# A nanobody against an ArsA HSP20-like domain

## The starting design and how it sits

The starting design is a 126-residue nanobody (VHH): EVQLVESGGGLVQAGGSLRLFCAASGFTDTYYILAWLRQAPGKRREWVADISRSGSAKYADSVKDRFTISRDNAKNTVSLQMNSLKPEDTAIYFCARSYVSVGPDDDDIDGAYNYWGQGTQVTVSS

Its target is an ArsA HSP20-like domain-containing protein from Sulfolobaceae, possibly a single domain of it: MPAFRDLDELIKNLIKKEEEKLRRIEEEFEKEFKGFSSPLYSFRETDESYEYLIDMPKANLSTLKVESRPRKLYIACKTKDGKEYRLNITLPEDADPATMDVSKAKWLLKVTIKKRK

Co-folded model of the target and the binder:
């Protein structure tokens, strides 16, 4: 048995395990659905912010949806040939979604989120 | 659902000023860009300015220093203060929404916006 010392620690471990299961389910869903593509992205941290560069060739940006949830960034966008990009990113704990800024250069989407002070 | 309604257009003499307003309703998203675009007769629609929810504004070079975009998140409105107007500013001005800032050098300007207003006419007489 793992060494649980009290009830509070057991509850925290159960919550953590459930969050990990949900994350795995989301990842499997993203990979296993036909017609969906997970776009390539890169991640960079600066002193003040987190930056995501997301490569979505042939994206139809009028169908782009960007949502922030606590600690999550969801991106969905259809392509011009009828397929769909989907991406679910877990944000760092100190990312502030209210500061999110989204820009593009041709087919590259740049998402910048500042750190909380 | 989502609606964008422009107002404030009209006829003005060169050198004059106008302020355009756009009222947005039906928005439930936590993030979006609001923009002004314009289309002169016989020309392609061009990007004029946009502004993020955090207040970061960008302008086309042709209007920089003359136009100011402003946004009120509580009222879901965006405005465009247009000073020192020139006859070449004559166009139908559209309010539009996207999830991404497009900028002046994008070849596919119209393809980034998912909602559009009906437009308001601005006419600058010489």
């Amino acid at each position: 048995m793992p060494a649980f010392r009290d009830l509070d620690e057991l509850i925290k471990n159960l919550i953590k395990k459930e969050e990990e299961k949900l994350r795995r389910i989301e990842e499997e869903f993203e990979k296993e659905f036909k017609g969906f593509s997970s776009p390539l992205y890169s991640f960079r941290e600066t002193d003040e912010s987190y930056e995501y560069l997301i490569d979505m060739p042939k994206a139809n940006l009028s169908t782009l949806k960007v949502e922030s949830r606590p600690r999550k960034l969801y991106i969905a966008c259809k392509t011009k040939d009828g397929k769909e990009y989907r991406l679910n990113i877990t944000l760092p704990e100190d990312a502030d979604p209210a500061t999110m800024d989204v820009s593009k250069a041709k087919w590259l989407l740049k998402v910048t989120i500042k750190k909380r002070k | 659902e989502v609606q964008l309604v422009e107002s404030g257009g009209g006829l003005v003499q060169a050198g004059g000023s106008l302020r355009l307003f756009c009222a947005a309703s039906g928005f439930t998203d936590t993030y979006y860009i609001l923009a002004w675009l314009r289309q002169a007769p016989g020309k392609r629609r061009e990007w004029v300015a946009d502004i993020s929810r955090s207040g970061s504004a960008k302008y086309a070079d042709s209007v920089k220093d003359r136009f100011t975009i402003s946004r009120d998140n509580a009222k879901n409105t965006v405005s465009l203060q247009m000073n020192s107007l020139k006859p070449e500013d004559t166009a139908i001005y559209f309010c539009a929404r996207s999830y991404v800032s497009v900028g002046p050098d994008d070849d596919d300007i119209d393809g980034a916006y998912n909602y559009w207003g009906q437009g308001t006419q601005v006419t600058v007489s010489s």

Residues are numbered sequentially along each chain, not by an antibody scheme. All structures and binding effects here are computed rather than measured.

CDR3 makes most of the contacts. Its Tyr99 lies against target Leu64, Lys65 and Val66, and its Val100 sits among target Leu64, Val102, Ser103, Lys104 and Leu109. Binder Ser101 and Gly111 form backbone hydrogen bonds with target Val102 and Ser62, respectively, while binder Asp106 and Asp108 form salt bridges with target Lys104 and Lys80. CDR1 contributes Tyr31. Each design is made from, and compared with, the best so far, called the incumbent.

## CDR1 and CDR2

Design 1 makes the CDR1 mutation Y31R. The tyrosine rests on target Met100, Asp101 and Val102, with hydrogen bonds to Asp101 and the Val102 backbone. The design is predicted to bind worse and is dropped. It has no reliable placement on the target. Arginine could in principle pair with the aspartate, but probably replaces the ring's packing poorly.

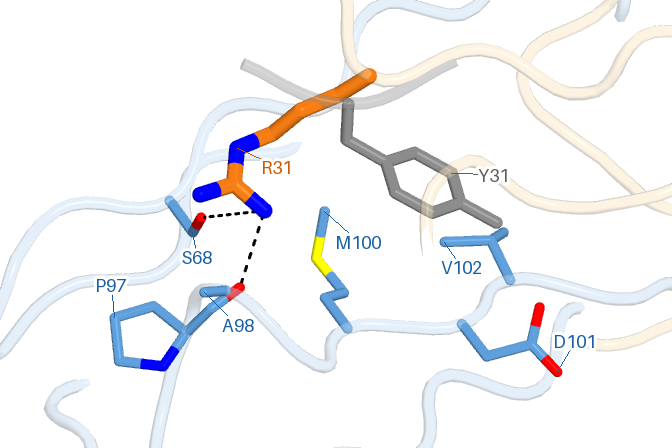
Y31R, with the old side chain in gray, the new one in orange, and target residues including Met100, Asp101 and Val102 in blue. Here and below, any dashes link polar atoms that lie close in one sampled model; the text counts only contacts that most of the models share.

Design 2 introduces S54F in CDR2, where the serine has no consistent contact with the target. It comes out ahead in the prediction and becomes the incumbent. Phe54 lies on target Ala98, suggesting that the ring reaches nonpolar surface that serine cannot. Elsewhere, binder Lys58 gains a salt bridge to target Asp101, binder Tyr31 stops packing against that aspartate, and binder Asp106 gains packing against target Lys104.

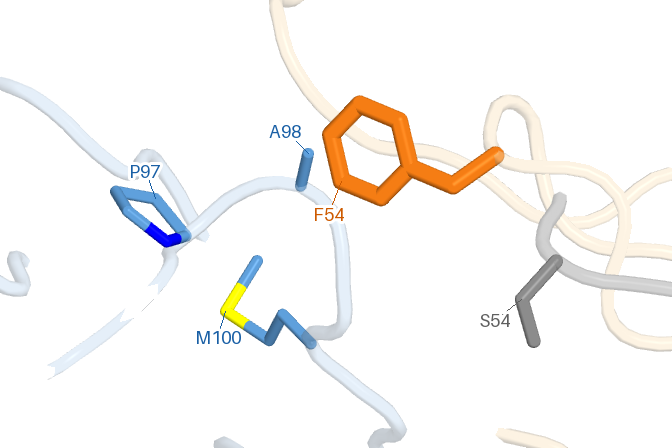
S54F with target Pro97, Ala98 and Met100.

Design 3 combines T30S in CDR1 with Y113L in CDR3. Thr30 hydrogen-bonds to the backbone of target Ser68, and Tyr113 grazes target Ser62. The pair is predicted to be deleterious and is not kept. The binding mode is uncertain, so contacts offer no explanation, and neither mutation can be singled out.

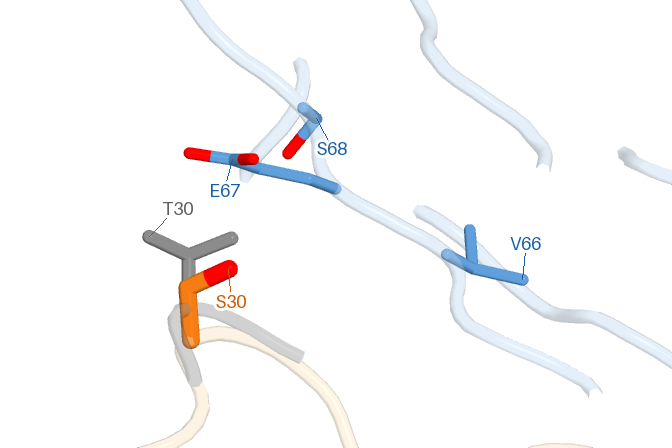
T30S with target Val66, Glu67 and Ser68.

Design 4 carries S56K, at a CDR2 serine that only brushes target Asp101. The mutation is predicted to be neutral, and the incumbent stays. The lysine packs against target Asp101 and forms a salt bridge with it, and binder Tyr31 regains its packing there. With binder Lys58 already paired to that aspartate, a second positive charge may add little.

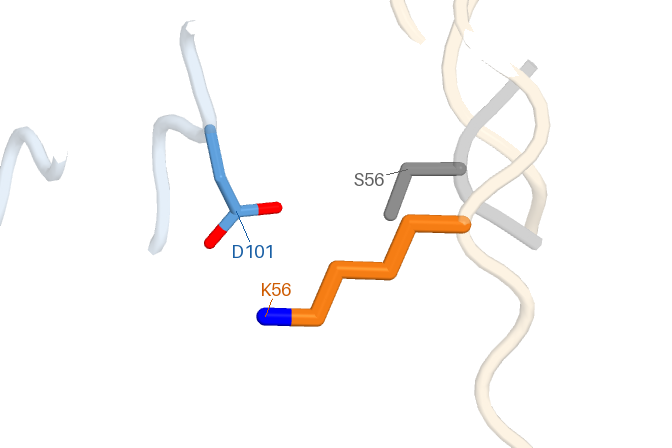
S56K with target Asp101.

In design 5, F54G removes the ring that lies on target Ala98. Binding is predicted to be weaker, so Phe54 remains. Glycine makes no lasting target contact, although binder Tyr31 again packs against target Asp101. The loss of the ring's nonpolar contact is the likely cost.

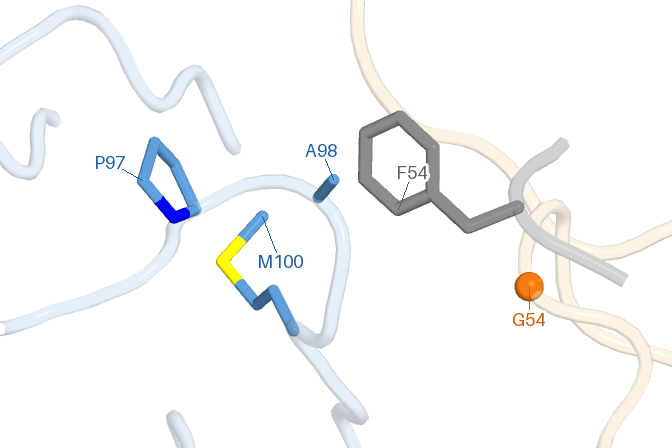
F54G with target Pro97, Ala98 and Met100.

## Around target Leu61, Ser62 and Ala98

Design 6 makes A112F, enlarging a CDR3 alanine that sits against target Leu61. It comes out behind in the prediction and is set aside. The phenylalanine keeps that contact and reaches target Lys104, but packing is lost between binder Val100 and target Leu64, and between binder Asp106 and target Lys104. The added bulk appears to disturb the rest of the loop.

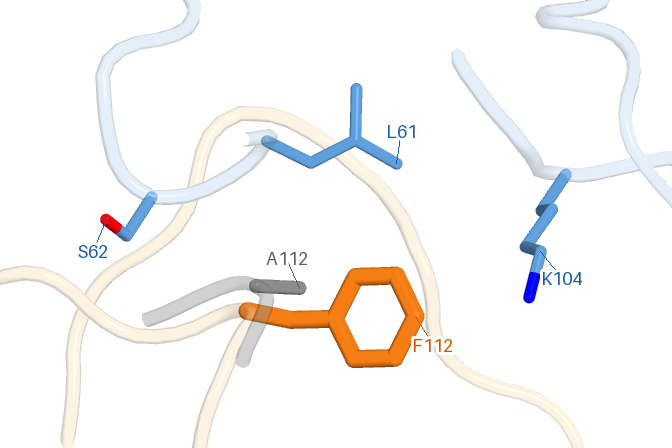
A112F with target Leu61, Ser62 and Lys104.

Design 7 pairs F54Y with G111S. Phe54 rests on target Ala98, and Gly111 shares a backbone hydrogen bond with target Ser62. Predicted binding is about the same, and neither mutation is carried forward. Both contacts survive. Unless opposing effects cancel, tyrosine supplies a comparable ring at 54, and position 111 has room for a small side chain.

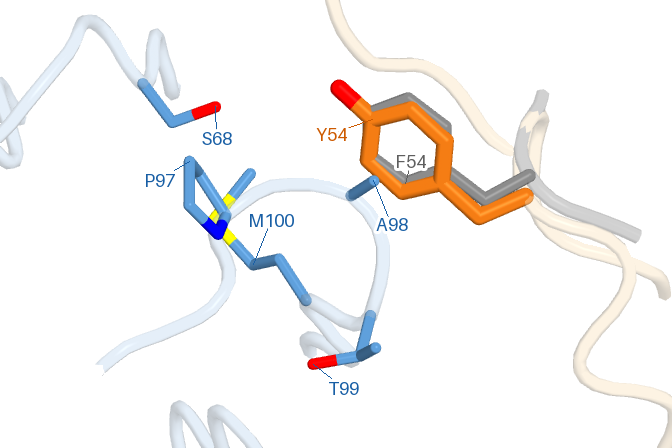
F54Y with target residues including Pro97, Ala98 and Met100.

Design 8 introduces N114D at a CDR3 asparagine that lies against target Ser62. The mutation is predicted to stabilize the complex, and this design becomes the incumbent. The aspartate touches target Ser62 only lightly, so the contacts do not explain the gain. Attraction between the new negative charge and nearby target Lys65 is one possibility.

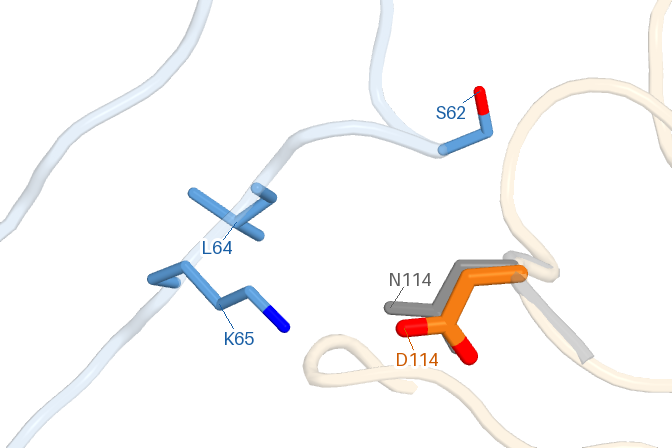
N114D with target Ser62, Leu64 and Lys65.

Design 9 carries F54M. In the incumbent, Phe54 now covers both Ala98 and Met100 of the target. The design is predicted to bind far worse and is discarded. Methionine contacts target Thr99 instead, and a hydrogen bond from binder Ser56 to target Asp101 is lost. Hydrophobicity alone seems insufficient here: a flat, rigid ring probably fits this patch better than a flexible chain.

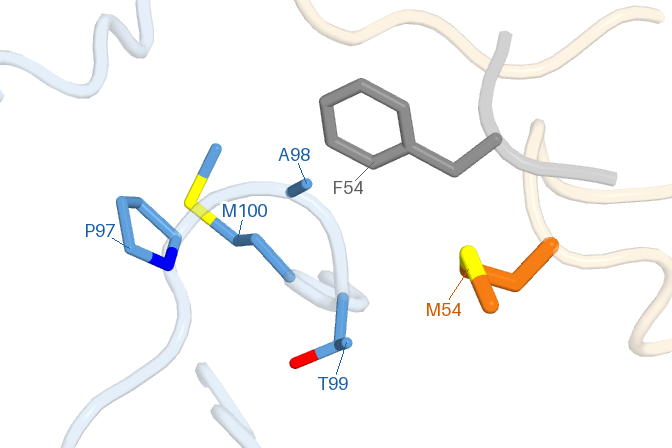
F54M with target Pro97, Ala98, Thr99 and Met100.

## CDR1 and CDR3 along the target strands

Design 10 joins T30H and G111W. Thr30 skims target Glu67 and Ser68, while Gly111 holds its backbone bond to target Ser62. The design comes out far behind in the prediction, leaving the incumbent in place. No dependable binding mode emerges. Tryptophan may be too large for the close backbone approach at 111, but the histidine could also contribute.

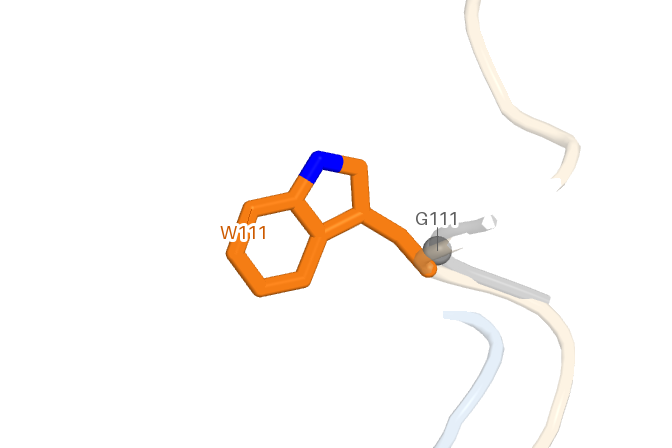
G111W, with no target residue near enough to be drawn.

Design 11 makes Y31F. The tyrosine lies on target Met100 and Val102 and hydrogen-bonds to the latter's backbone. The design is predicted to bind more tightly and takes over as the incumbent. Phe31 keeps both packing contacts without the hydrogen bond, and a backbone bond between binder Ser101 and target Lys104 also disappears. Taken with Y31R, this suggests that the ring is what matters. The contacts do not account for the gain, though the hydroxyl may have cost more to strip of water than its bond repaid.

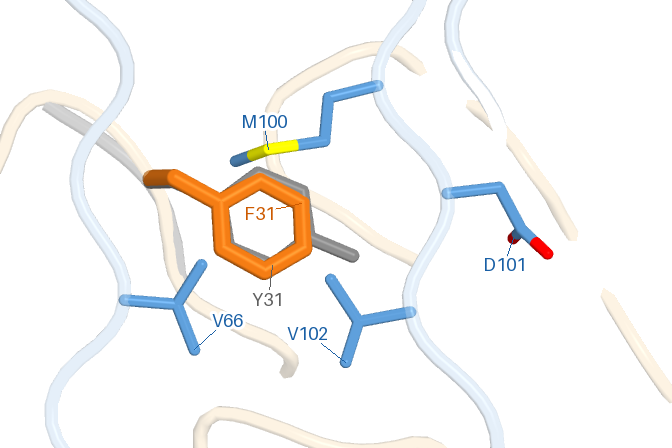
Y31F with target Val66, Met100, Asp101 and Val102.

Design 12 combines R97F and G111S in CDR3. Arg97 sits near the like charge of target Lys65, and Gly111 bonds to the backbone of target Ser62. Together the mutations are predicted to destabilize the complex severely, and both are dropped. The nanobody cannot be placed with confidence. Because G111S appears tolerated in design 7, suspicion falls on R97F. The arginine may support the shape of CDR3 despite the nearby positive charge.

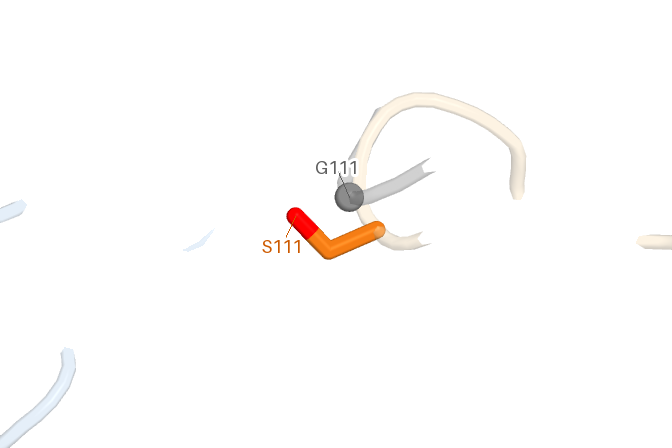
G111S, with the variant laid onto the earlier design's pose and no target residue close enough to draw.

Design 13 carries T30M and V102L. Binder Thr30 lightly touches target Glu67 and Ser68, and the binder's own Val102, in CDR3, just reaches target Lys104. Predicted binding is much weaker, and the incumbent holds. With no trustworthy structure of the complex, the cause remains open and could lie with either mutation or both.

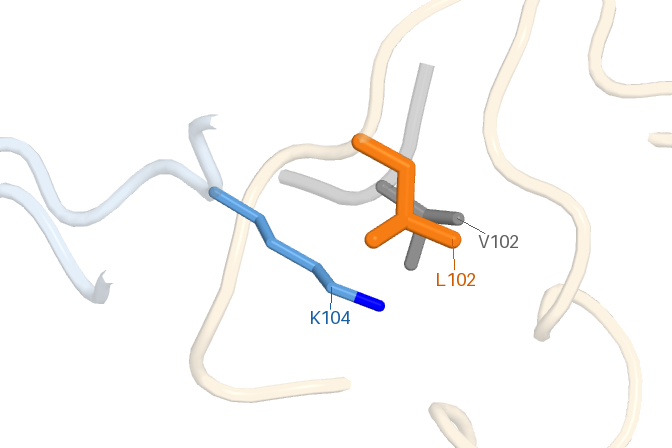
Binder mutation V102L with target Lys104.

## Around target Ala98, Lys104 and Lys65

In design 14, F54S restores the original serine in place of the ring on target Ala98 and Met100. The reversion is predicted to be strongly deleterious, so Phe54 is retained. Serine contacts target Thr99 instead, as methionine does. This again points to an aromatic ring as the way to cover the patch.

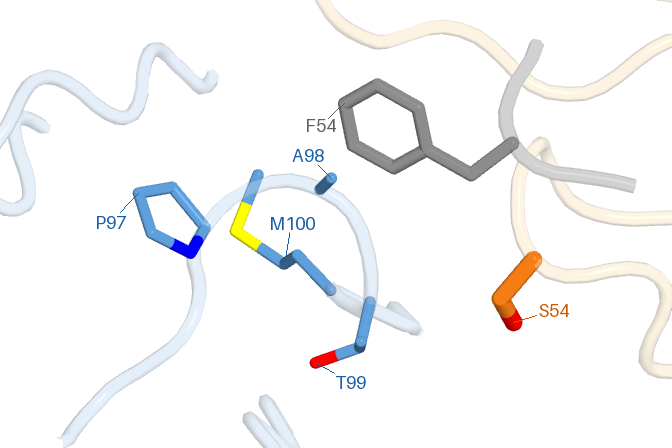
F54S with target Pro97, Ala98, Thr99 and Met100.

Design 15 makes D106K, reversing the charge of the CDR3 aspartate that forms a salt bridge with target Lys104. It is predicted to bind far more weakly and is not kept. Its position on the target is unresolved, but replacing an attraction with repulsion between two lysines is the likely reason.

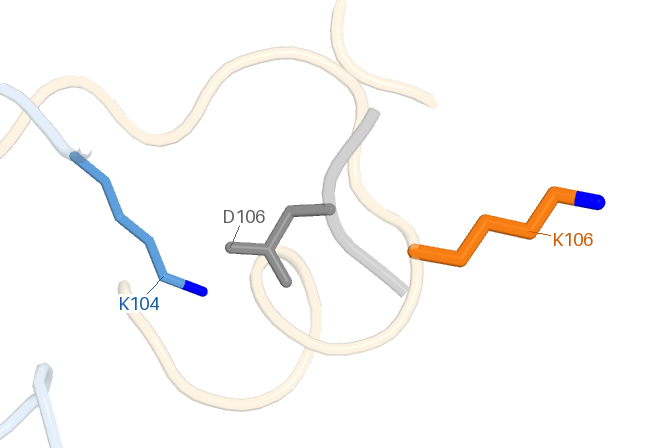
D106K with target Lys104.

Design 16 combines Y99H and D106E. Tyr99 lies along target Leu64, Lys65 and Val66 and hydrogen-bonds to that lysine, while Asp106 pairs with target Lys104. The combination is predicted to be beneficial and gives a new incumbent. His99 still packs against target Leu64 and Lys65 but gives up the valine contact and the hydrogen bond. Glu106 preserves the salt bridge, and binder Ala112 gains packing against target Leu61. A smaller ring and a longer acid may let CDR3 settle more comfortably, but their contributions cannot be separated.

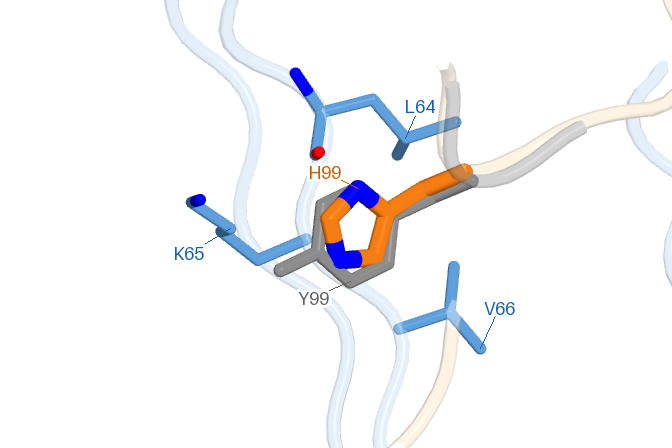
Y99H with target Leu64, Lys65 and Val66.

## The whole interface

Design 16 is the best overall, carrying Y31F, S54F, Y99H, D106E and N114D. It is predicted to bind far better than the starting design, and its interface is modelled with confidence.

Final sequence: EVQLVESGGGLVQAGGSLRLFCAASGFTDTFYILAWLRQAPGKRREWVADISRFGSAKYADSVKDRFTISRDNAKNTVSLQMNSLKPEDTAIYFCARSHVSVGPDEDDIDGAYDYWGQGTQVTVSS

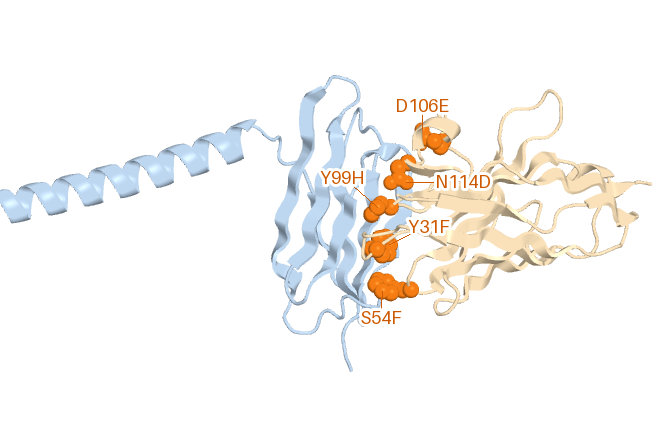
The final complex, with the target in pale blue, the binder in pale orange, and side chains that differ from the start as orange spheres.

The predictions favor aromatic rings at two binder positions: phenylalanine at 31, against target Met100 and Val102, and phenylalanine or perhaps tyrosine at 54, against target Ala98 and Met100. They also favor an acid at 106 facing target Lys104 and aspartate at 114 near target Ser62. Histidine at 99 is supported only in combination with Glu106.

The modelled interface also rests on binder Val100 in its largely nonpolar site and on the backbone bonds of binder Ser101 and Gly111. Binder Ser56 and Lys58 engage target Asp101, and binder Asp29 pairs with target Lys65. Of these binder positions, 29, 58, 100 and 101 are never varied, so their preferences are untested.

The predictions disfavor arginine at 31, lysine at 106, phenylalanine in place of the small Ala112, and glycine, serine or methionine at 54. With less certainty, since the mutations come in pairs, they favor keeping position 111 small and leaving binder Thr30, Arg97, Val102 and Tyr113 unchanged.